# Minibinder mutations against a bacterial universal stress protein

Target, a bacterial universal stress protein: MFQKILVAIDQSEISQQAFDEAITLAKATNANLMLIHVLSPFSQEYPSPVFPADPSYPGLQSEAIRVHLQQWEILEKQGIEFLKARADQAIAAGVSTEFTQSLGEPGQAICELARIWGAHLVIIGRRGYSGLQELLLSSVSNHVAHHAPCSVLIVQNPELPRTA

Starting binder and first template: DVAAIFARYSRILREAAESRDRLGVLRAYKAMKRELRARDDATEDDFLQMRYIFHYYAGELRQLENQ

Predicted complex (target, then binder):
Amino acid sequence: MFQKILVAIDQSEISQQAFDEAITLAKATNANLMLIHVLSPFSQEYPSPVFPADPSYPGLQSEAIRVHLQQWEILEKQGIEFLKARADQAIAAGVSTEFTQSLGEPGQAICELARIWGAHLVIIGRRGYSGLQELLLSSVSNHVAHHAPCSVLIVQNPELPRTA
Amino acid sequence: DVAAIFARYSRILREAAESRDRLGVLRAYKAMKRELRARDDATEDDFLQMRYIFHYYAGELRQLENQ
Repeated sequence: MFQKILVAIDQSEISQQAFDEAITLAKATNANLMLIHVLSPFSQEYPSPVFPADPSYPGLQSEAIRVHLQQWEILEKQGIEFLKARADQAIAAGVSTEFTQSLGEPGQAICELARIWGAHLVIIGRRGYSGLQELLLSSVSNHVAHHAPCSVLIVQNPELPRTA
Repeated sequence: DVAAIFARYSRILREAAESRDRLGVLRAYKAMKRELRARDDATEDDFLQMRYIFHYYAGELRQLENQ
């Protein structure tokens, strides 16, 4: 049934759970696995240029540009190494696995790859409601649930039981 | 020429950032990259400048969203 499984990963614990579930399911169904990591240039965690205000001017200092872009290159390389490590784990577990890193909006990039690659299932992690950062990250899972061209499995932490 | 490409796409990127149009910023970057790659006179420094222009306006959009 799910012969092409796309899983969205980052370095969070819930993403690791989503990846582990993806491997388990892919083994059980003989599925092909695709890993996607999305770098968002709009994330508050990424560096912003602090040098001359108008980049359209010719003759912007190359050294200042290189120093700023070096920080981005580090993030790009770290993401690729992370993807490689995850893909190696899946391959070692006997799952045919590919990976890609995209620059863009996470929810849209995931849905677009699902369309292009022909995913039958998208697996994505979503933290519960226990933190502000978790609420912000839930917008990606909501976007994917609404716009993916296929079935979506949202992996999330068990909520604590509520006492009456 | 390369300078004209940068001037044109800087305007497009600025307008997209001012409109908080994340997808517009991403589309403009892809188009600028395509045009720069099509030139046989583009240098490594030109590709660095292209990436800087993109991150500059992505950062501007991020700041505007926080207002």

All structures and binding effects here are computational predictions, not experimental measurements.

## Design 1: F54Y+Y57L+R62M

In the binder's third helix, Phe54 contacts target Pro41 and Leu103, Tyr57 contacts target Pro55, and Arg62 hydrogen-bonds to the target's Pro41–Ser48 loop. Do these mutations improve predicted affinity?

Result: No, predicted affinity drops sharply, and no reliable pose emerges. Methionine cannot replace arginine's hydrogen bonds, though any of the mutations could be responsible.

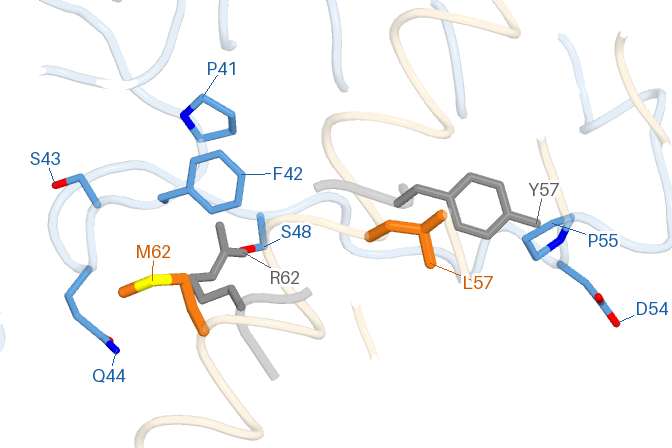
R62M and Y57L near target Phe42, Ser48 and Pro55, with old side chains gray, new ones orange and target residues blue. Only one of the repeated predictions is pictured each time, with dashes for its possible hydrogen bonds; the description keeps to bonds found in a majority of the models.

## Design 2: L26R+L48D+R51S

Binder Leu26, in the second helix, rests on target Phe42 and Gly104. Binder Leu48 and Arg51 touch target Leu69, and Arg51 forms a salt bridge with target Glu73. Is predicted binding lost?

Result: Yes, predicted binding declines steeply, leaving the pose uncertain. Charging two nonpolar contacts while removing a salt bridge is probably costly.

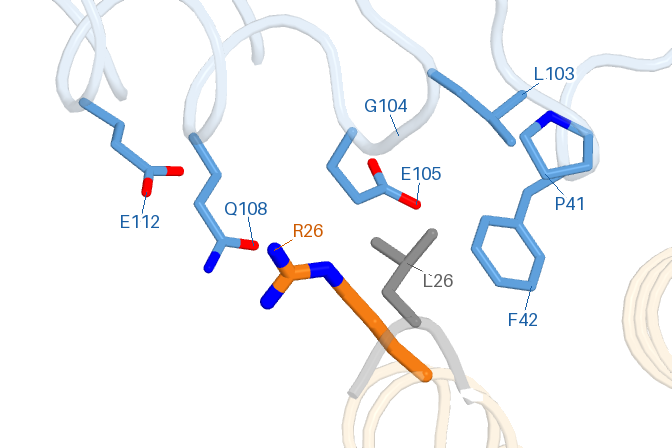
L26R beside target Phe42, Gly104 and Glu105.

## Design 3: Y29L+L48W+F54M

Binder Tyr29 and Phe54 share target Leu103, while binder Leu48 meets target Leu69. Is this set a predicted upgrade over the template?

Result: No, it is a large predicted downgrade, with no dependable pose. The replacements are all hydrophobic, so shape may be the problem.

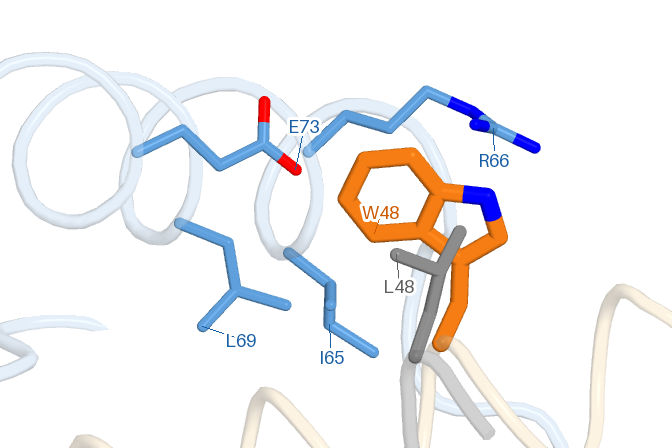
L48W, overlaid on the template's pose, near target Ile65, Arg66 and Leu69.

## Design 4: R22Y

Binder Arg22, in the second helix, lies against target Phe42 and forms a salt bridge with target Glu105. Would R22Y be expected to outcompete the template?

Result: No, it is predicted to lose badly, and it cannot be docked convincingly. This mutation acts alone, suggesting that the charge pair matters.

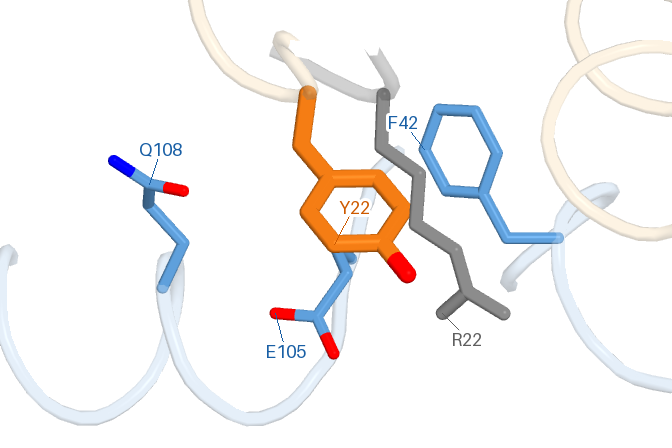
R22Y beside target Phe42 and Glu105.

## Design 5: Q49E

Binder Gln49, in the third helix, hydrogen-bonds to the backbone of target Pro55. Is Q49E predicted to bind more strongly?

Result: No, predicted binding is comparable, so the template stays. Glu49 loses the bond and only grazes target Leu60 and Ile65, suggesting that the bond contributes little here.

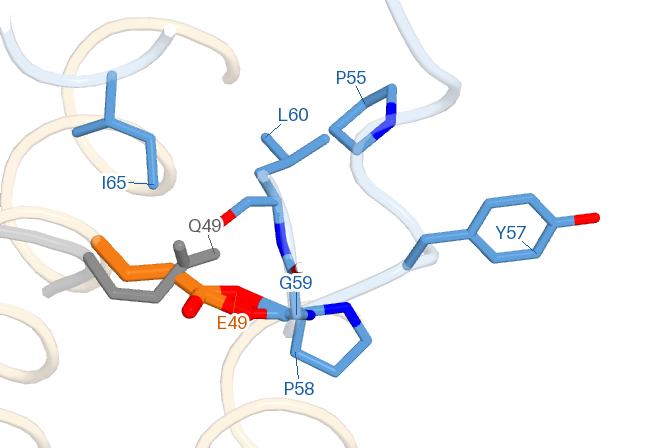
Q49E near target Pro55, Leu60 and Ile65.

## Design 6: R22F

Phenylalanine replaces binder Arg22, the partner of target Phe42 and Glu105. Is R22F a predicted gain-of-affinity mutation?

Result: No, it greatly reduces predicted affinity and yields no trustworthy pose. With or without a hydroxyl, an aromatic ring apparently cannot compensate for the salt bridge.

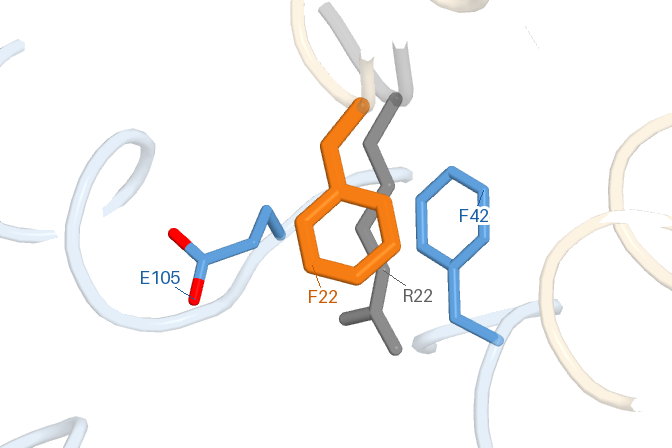
R22F beside target Phe42 and Glu105.

## Design 7: L23V+Y52W+F54Y

Binder Leu23 touches target Gln108, binder Tyr52 touches target Pro55 and Ile65, and binder Phe54 touches target Pro41 and Leu103. Does this combination improve predicted affinity?

Result: No, predicted affinity falls heavily, and placement is uncertain. The enlarged rings may crowd the interface, but neither is tested alone.

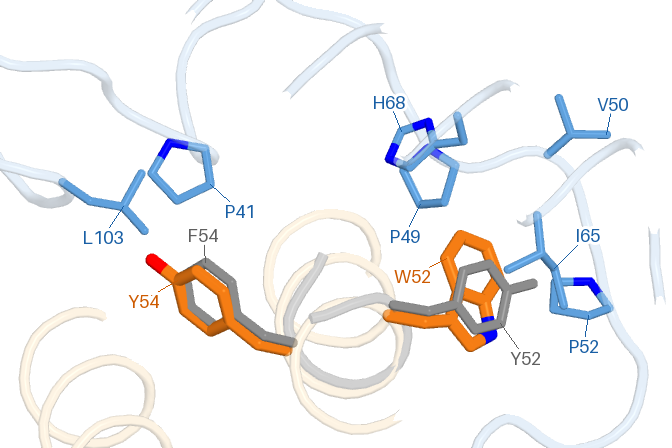
Y52W and F54Y near target Pro41, Pro49, Ile65 and Leu103.

## Design 8: Y57W

Binder Tyr57 rests against Pro55 in a target loop. Is predicted binding lost with Y57W?

Result: No, predicted binding is gained, and this becomes the template. Trp57 makes no persistent target contact, although binder Tyr56 now reaches target Pro52. The larger ring may act indirectly; the contacts do not clearly explain the gain.

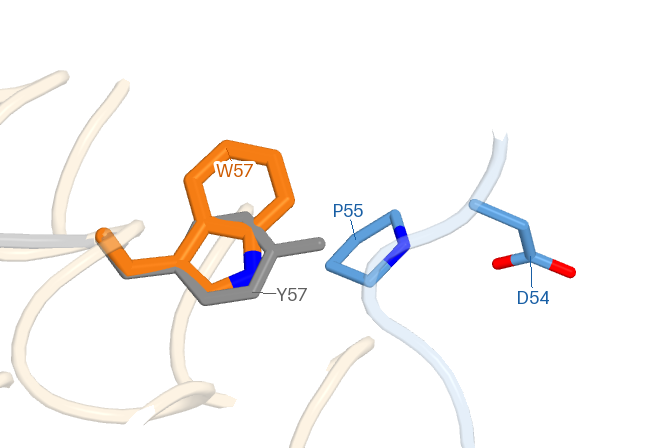
Y57W near target Asp54 and Pro55.

## Design 9: A7R+Q49R+F54L

Binder Ala7, in the first helix, has no lasting target contact. Binder Gln49 now only brushes target Pro55 and Gln61, while binder Phe54 meets target Pro41 and Leu103. Is this set a predicted upgrade?

Result: Yes, it is a predicted upgrade, and all three mutations carry forward. Binder Arg49 and Leu48 gain contact with target Ile65, Leu54 keeps its predecessor's partners, and Arg7 remains unengaged. The added packing may help, but no single mutation can be credited.

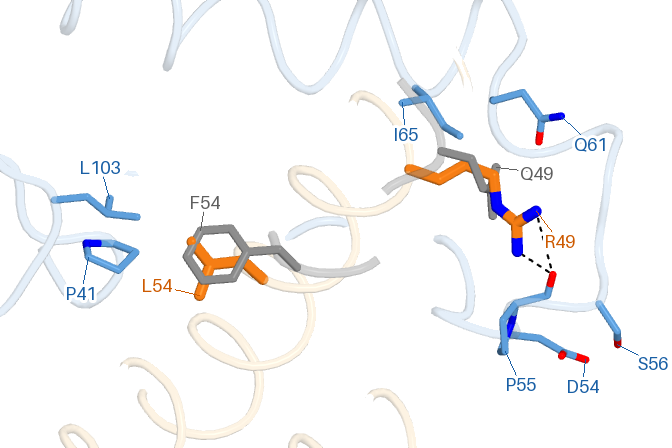
Q49R and F54L near target Pro41, Ile65 and Leu103.

## Design 10: F6L+K30F+Y52I

Binder Phe6 touches target Pro55, and binder Lys30 forms a salt bridge with target Glu112. Binder Tyr52 now contacts target Pro49, Phe51, Leu60, Ile65 and His68, hydrogen-bonding to the Phe51 backbone. Would this variant be expected to outcompete the template?

Result: Yes, it is predicted to win, and it becomes the template. Ile52 gives up the hydrogen bond and target Leu60 but adds target Pro55 and Leu69. Phe30 trades the salt bridge for target Leu103, and Leu6 skims target Ser56.

Binder Arg7 now reaches target Ser56 and Tyr57, and binder Ser10 hydrogen-bonds to target Asp54. Together, improved nonpolar fit and these first-helix contacts may outweigh the losses, which include some neighboring packing.

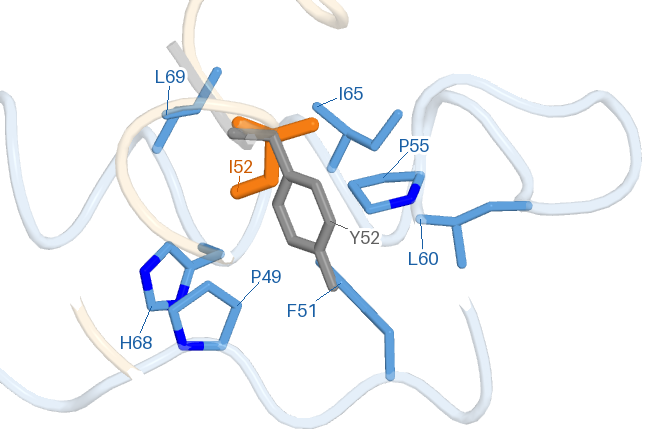
Y52I among target Pro49, Phe51, Pro55, Ile65, His68 and Leu69.

## Design 11: S10A+L26K+R51F

Binder Ser10 hydrogen-bonds to target Asp54, binder Leu26 covers target Phe42 and Gly104, and binder Arg51 engages target Leu69 and Glu73. Is this variant predicted to bind more strongly?

Result: No, it is predicted to bind far more weakly, without a credible pose. As in design 2, charging position 26 and neutralizing position 51 may be harmful, and Ser10's hydroxyl is gone too.

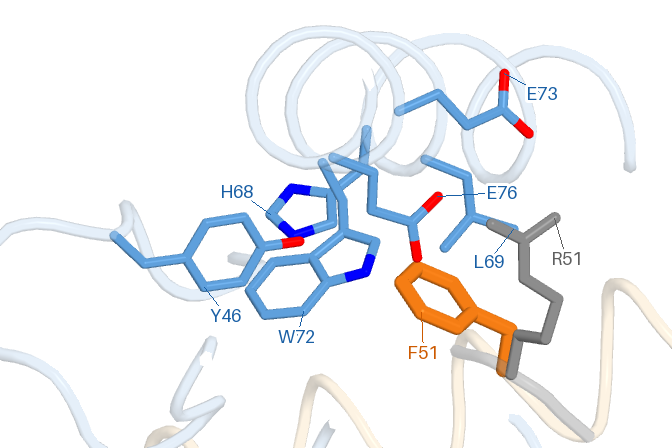
R51F, overlaid on the template's pose, near target Leu69, Trp72 and Glu73.

## Design 12: R49E+I53L+L61A

Binder Arg49 touches target Ile65 and hydrogen-bonds to the backbone at target Pro55 and Leu60. Binder Ile53 contacts target Pro55 and Ser56, and binder Leu61 contacts target Phe42. Is this a predicted gain-of-affinity combination?

Result: No, it markedly reduces predicted affinity. Glu49 merely rests on target Leu60, Leu53 disengages, and Ala61 scarcely reaches target Phe42. Binder Arg7 and Ser10 also let go. Glutamate at 49 is tolerated in design 5, so the loss may reflect arginine's greater contribution or the other mutations.

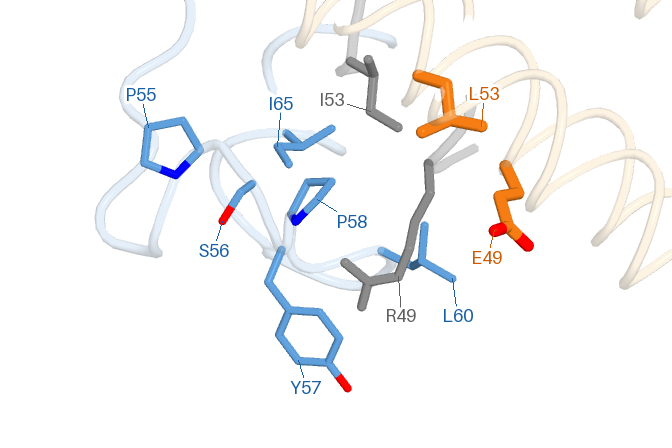
R49E and I53L near target Pro55, Ser56, Leu60 and Ile65.

## Design 13: L23N+F30Y+L48A

Binder Leu23 lies against target Glu105 and Gln108, binder Phe30 against target Leu103, and binder Leu48 against target Arg66 and Leu69. Do these mutations improve predicted affinity?

Result: No, predicted affinity drops. Asn23 hydrogen-bonds to target Gln108 and Tyr30 to the backbone of target Leu103, but Ala48 only grazes the target and binder Arg51 loses its salt bridge. The new bonds, which must compete with water, probably cannot repay those losses.

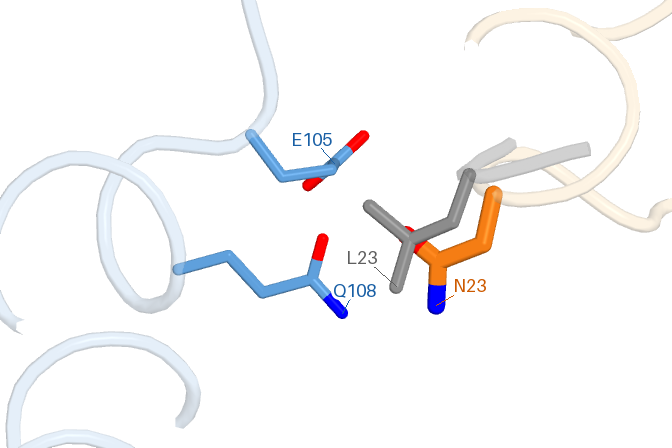
L23N beside target Glu105 and Gln108.

## Design 14: R7K+D45F+A58I

Binder Arg7 contacts target Ser56 and Tyr57, binder Asp45 brushes target Ser62, and binder Ala58 sits against target Pro41 and Phe42. Is predicted binding lost?

Result: Yes, predicted binding declines severely. Lys7 and Phe45 make no stable contact, while Ile58 keeps alanine's partners. Despite some new contacts elsewhere, binder Ser10, Arg49 and Arg51 each lose a polar interaction. Extra bulk at 58 may shift the binder.

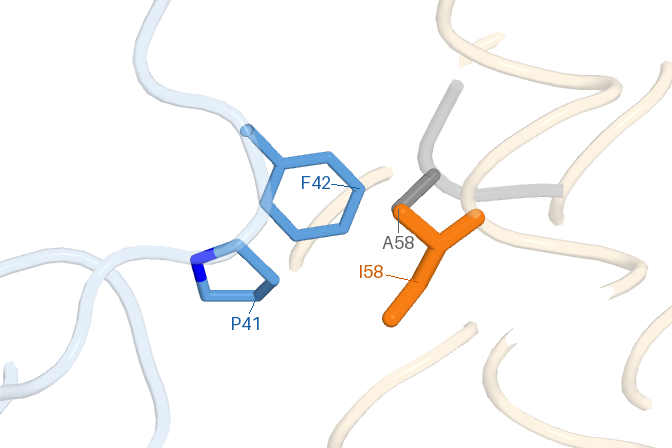
A58I against target Pro41 and Phe42.

## Design 15: L48A+R49L+Y56L

Binder Leu48 contacts target Arg66 and Leu69, binder Arg49 bonds to the target backbone, and binder Tyr56 spans target Phe51, Asp54 and Pro55. Is this set a predicted upgrade?

Result: No, it is a major predicted downgrade. Ala48 hardly touches target Leu69, Leu49 detaches, and Leu56 reaches only target Pro52. The shorter side chains probably leave too little contact.

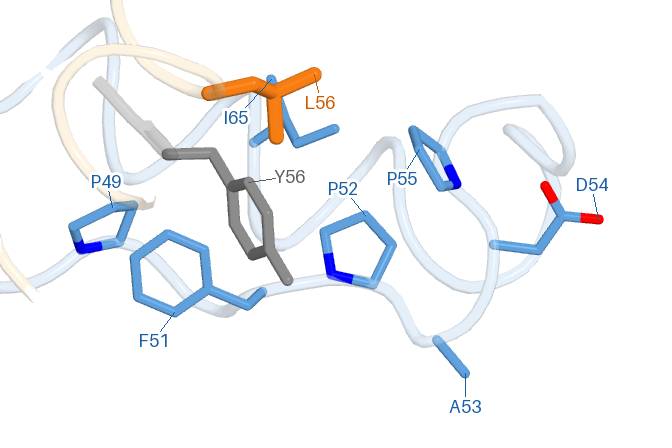
Y56L near target Phe51, Pro52, Asp54 and Pro55.

## Design 16: R7E+Y56S+R62H

Binder Arg7 and Tyr56 contact the target's Phe51–Tyr57 stretch. Binder Arg62 lies along target Phe42–Gln44 and hydrogen-bonds to target Ser43, Tyr46 and Ser48. Would this variant be expected to outcompete the template?

Result: No, it is predicted to lose by a wide margin, with no reliable pose. Reversing a charge, removing a ring and shortening a hydrogen-bond donor could each contribute.

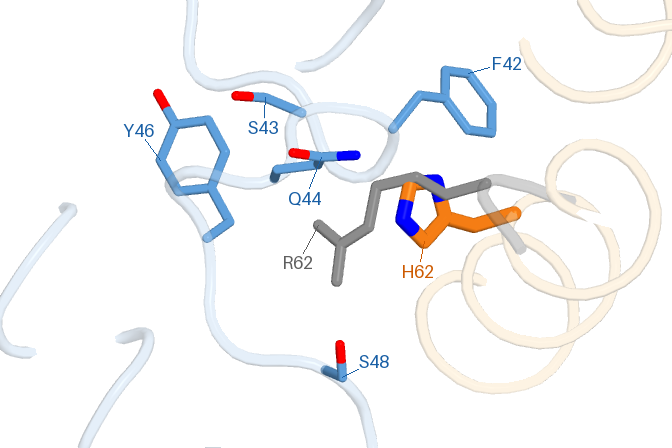
R62H near target Phe42, Ser43, Tyr46 and Ser48.

## What the predictions favor

Design 10 is the best overall, carrying F6L+A7R+K30F+Q49R+Y52I+F54L+Y57W. Its interface is confidently modelled, and its predicted binding is far better than the starting binder's.

Final binder: DVAAILRRYSRILREAAESRDRLGVLRAYFAMKRELRARDDATEDDFLRMRIILHYWAGELRQLENQ

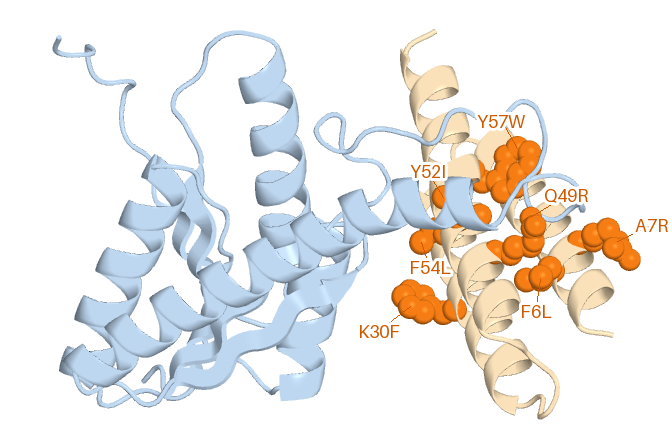
The final complex, with the target pale blue, the binder pale orange and mutated side chains as orange spheres.

The predictions favor nonpolar coverage of target Pro41, Phe42 and Leu103 by binder Val25, Leu26, Tyr29, Phe30, Leu54, Leu61 and a small Ala58. Binder Leu48, Ile52 and Ile53 suit the surface around target Pro55, Ile65 and Leu69. Rings suit binder positions 55 to 57, with His55 against target Trp72 and Tyr56 against target Phe51.

Arginines supply the main polar anchors: binder Arg22 and Arg51 pair with target Glu105 and Glu73, while binder Arg49 and Arg62 bond to the target backbone. Binder Arg7 and Ser10 add first-helix contacts.

The predictions argue against aromatics at binder position 22 and, less certainly, against charge at 26, shrinking 48, 56 or 61, enlarging 58, or replacing the other anchoring arginines. Only R22Y, R22F, Q49E and Y57W are tested alone, so the remaining preferences are inferred from combinations and contacts.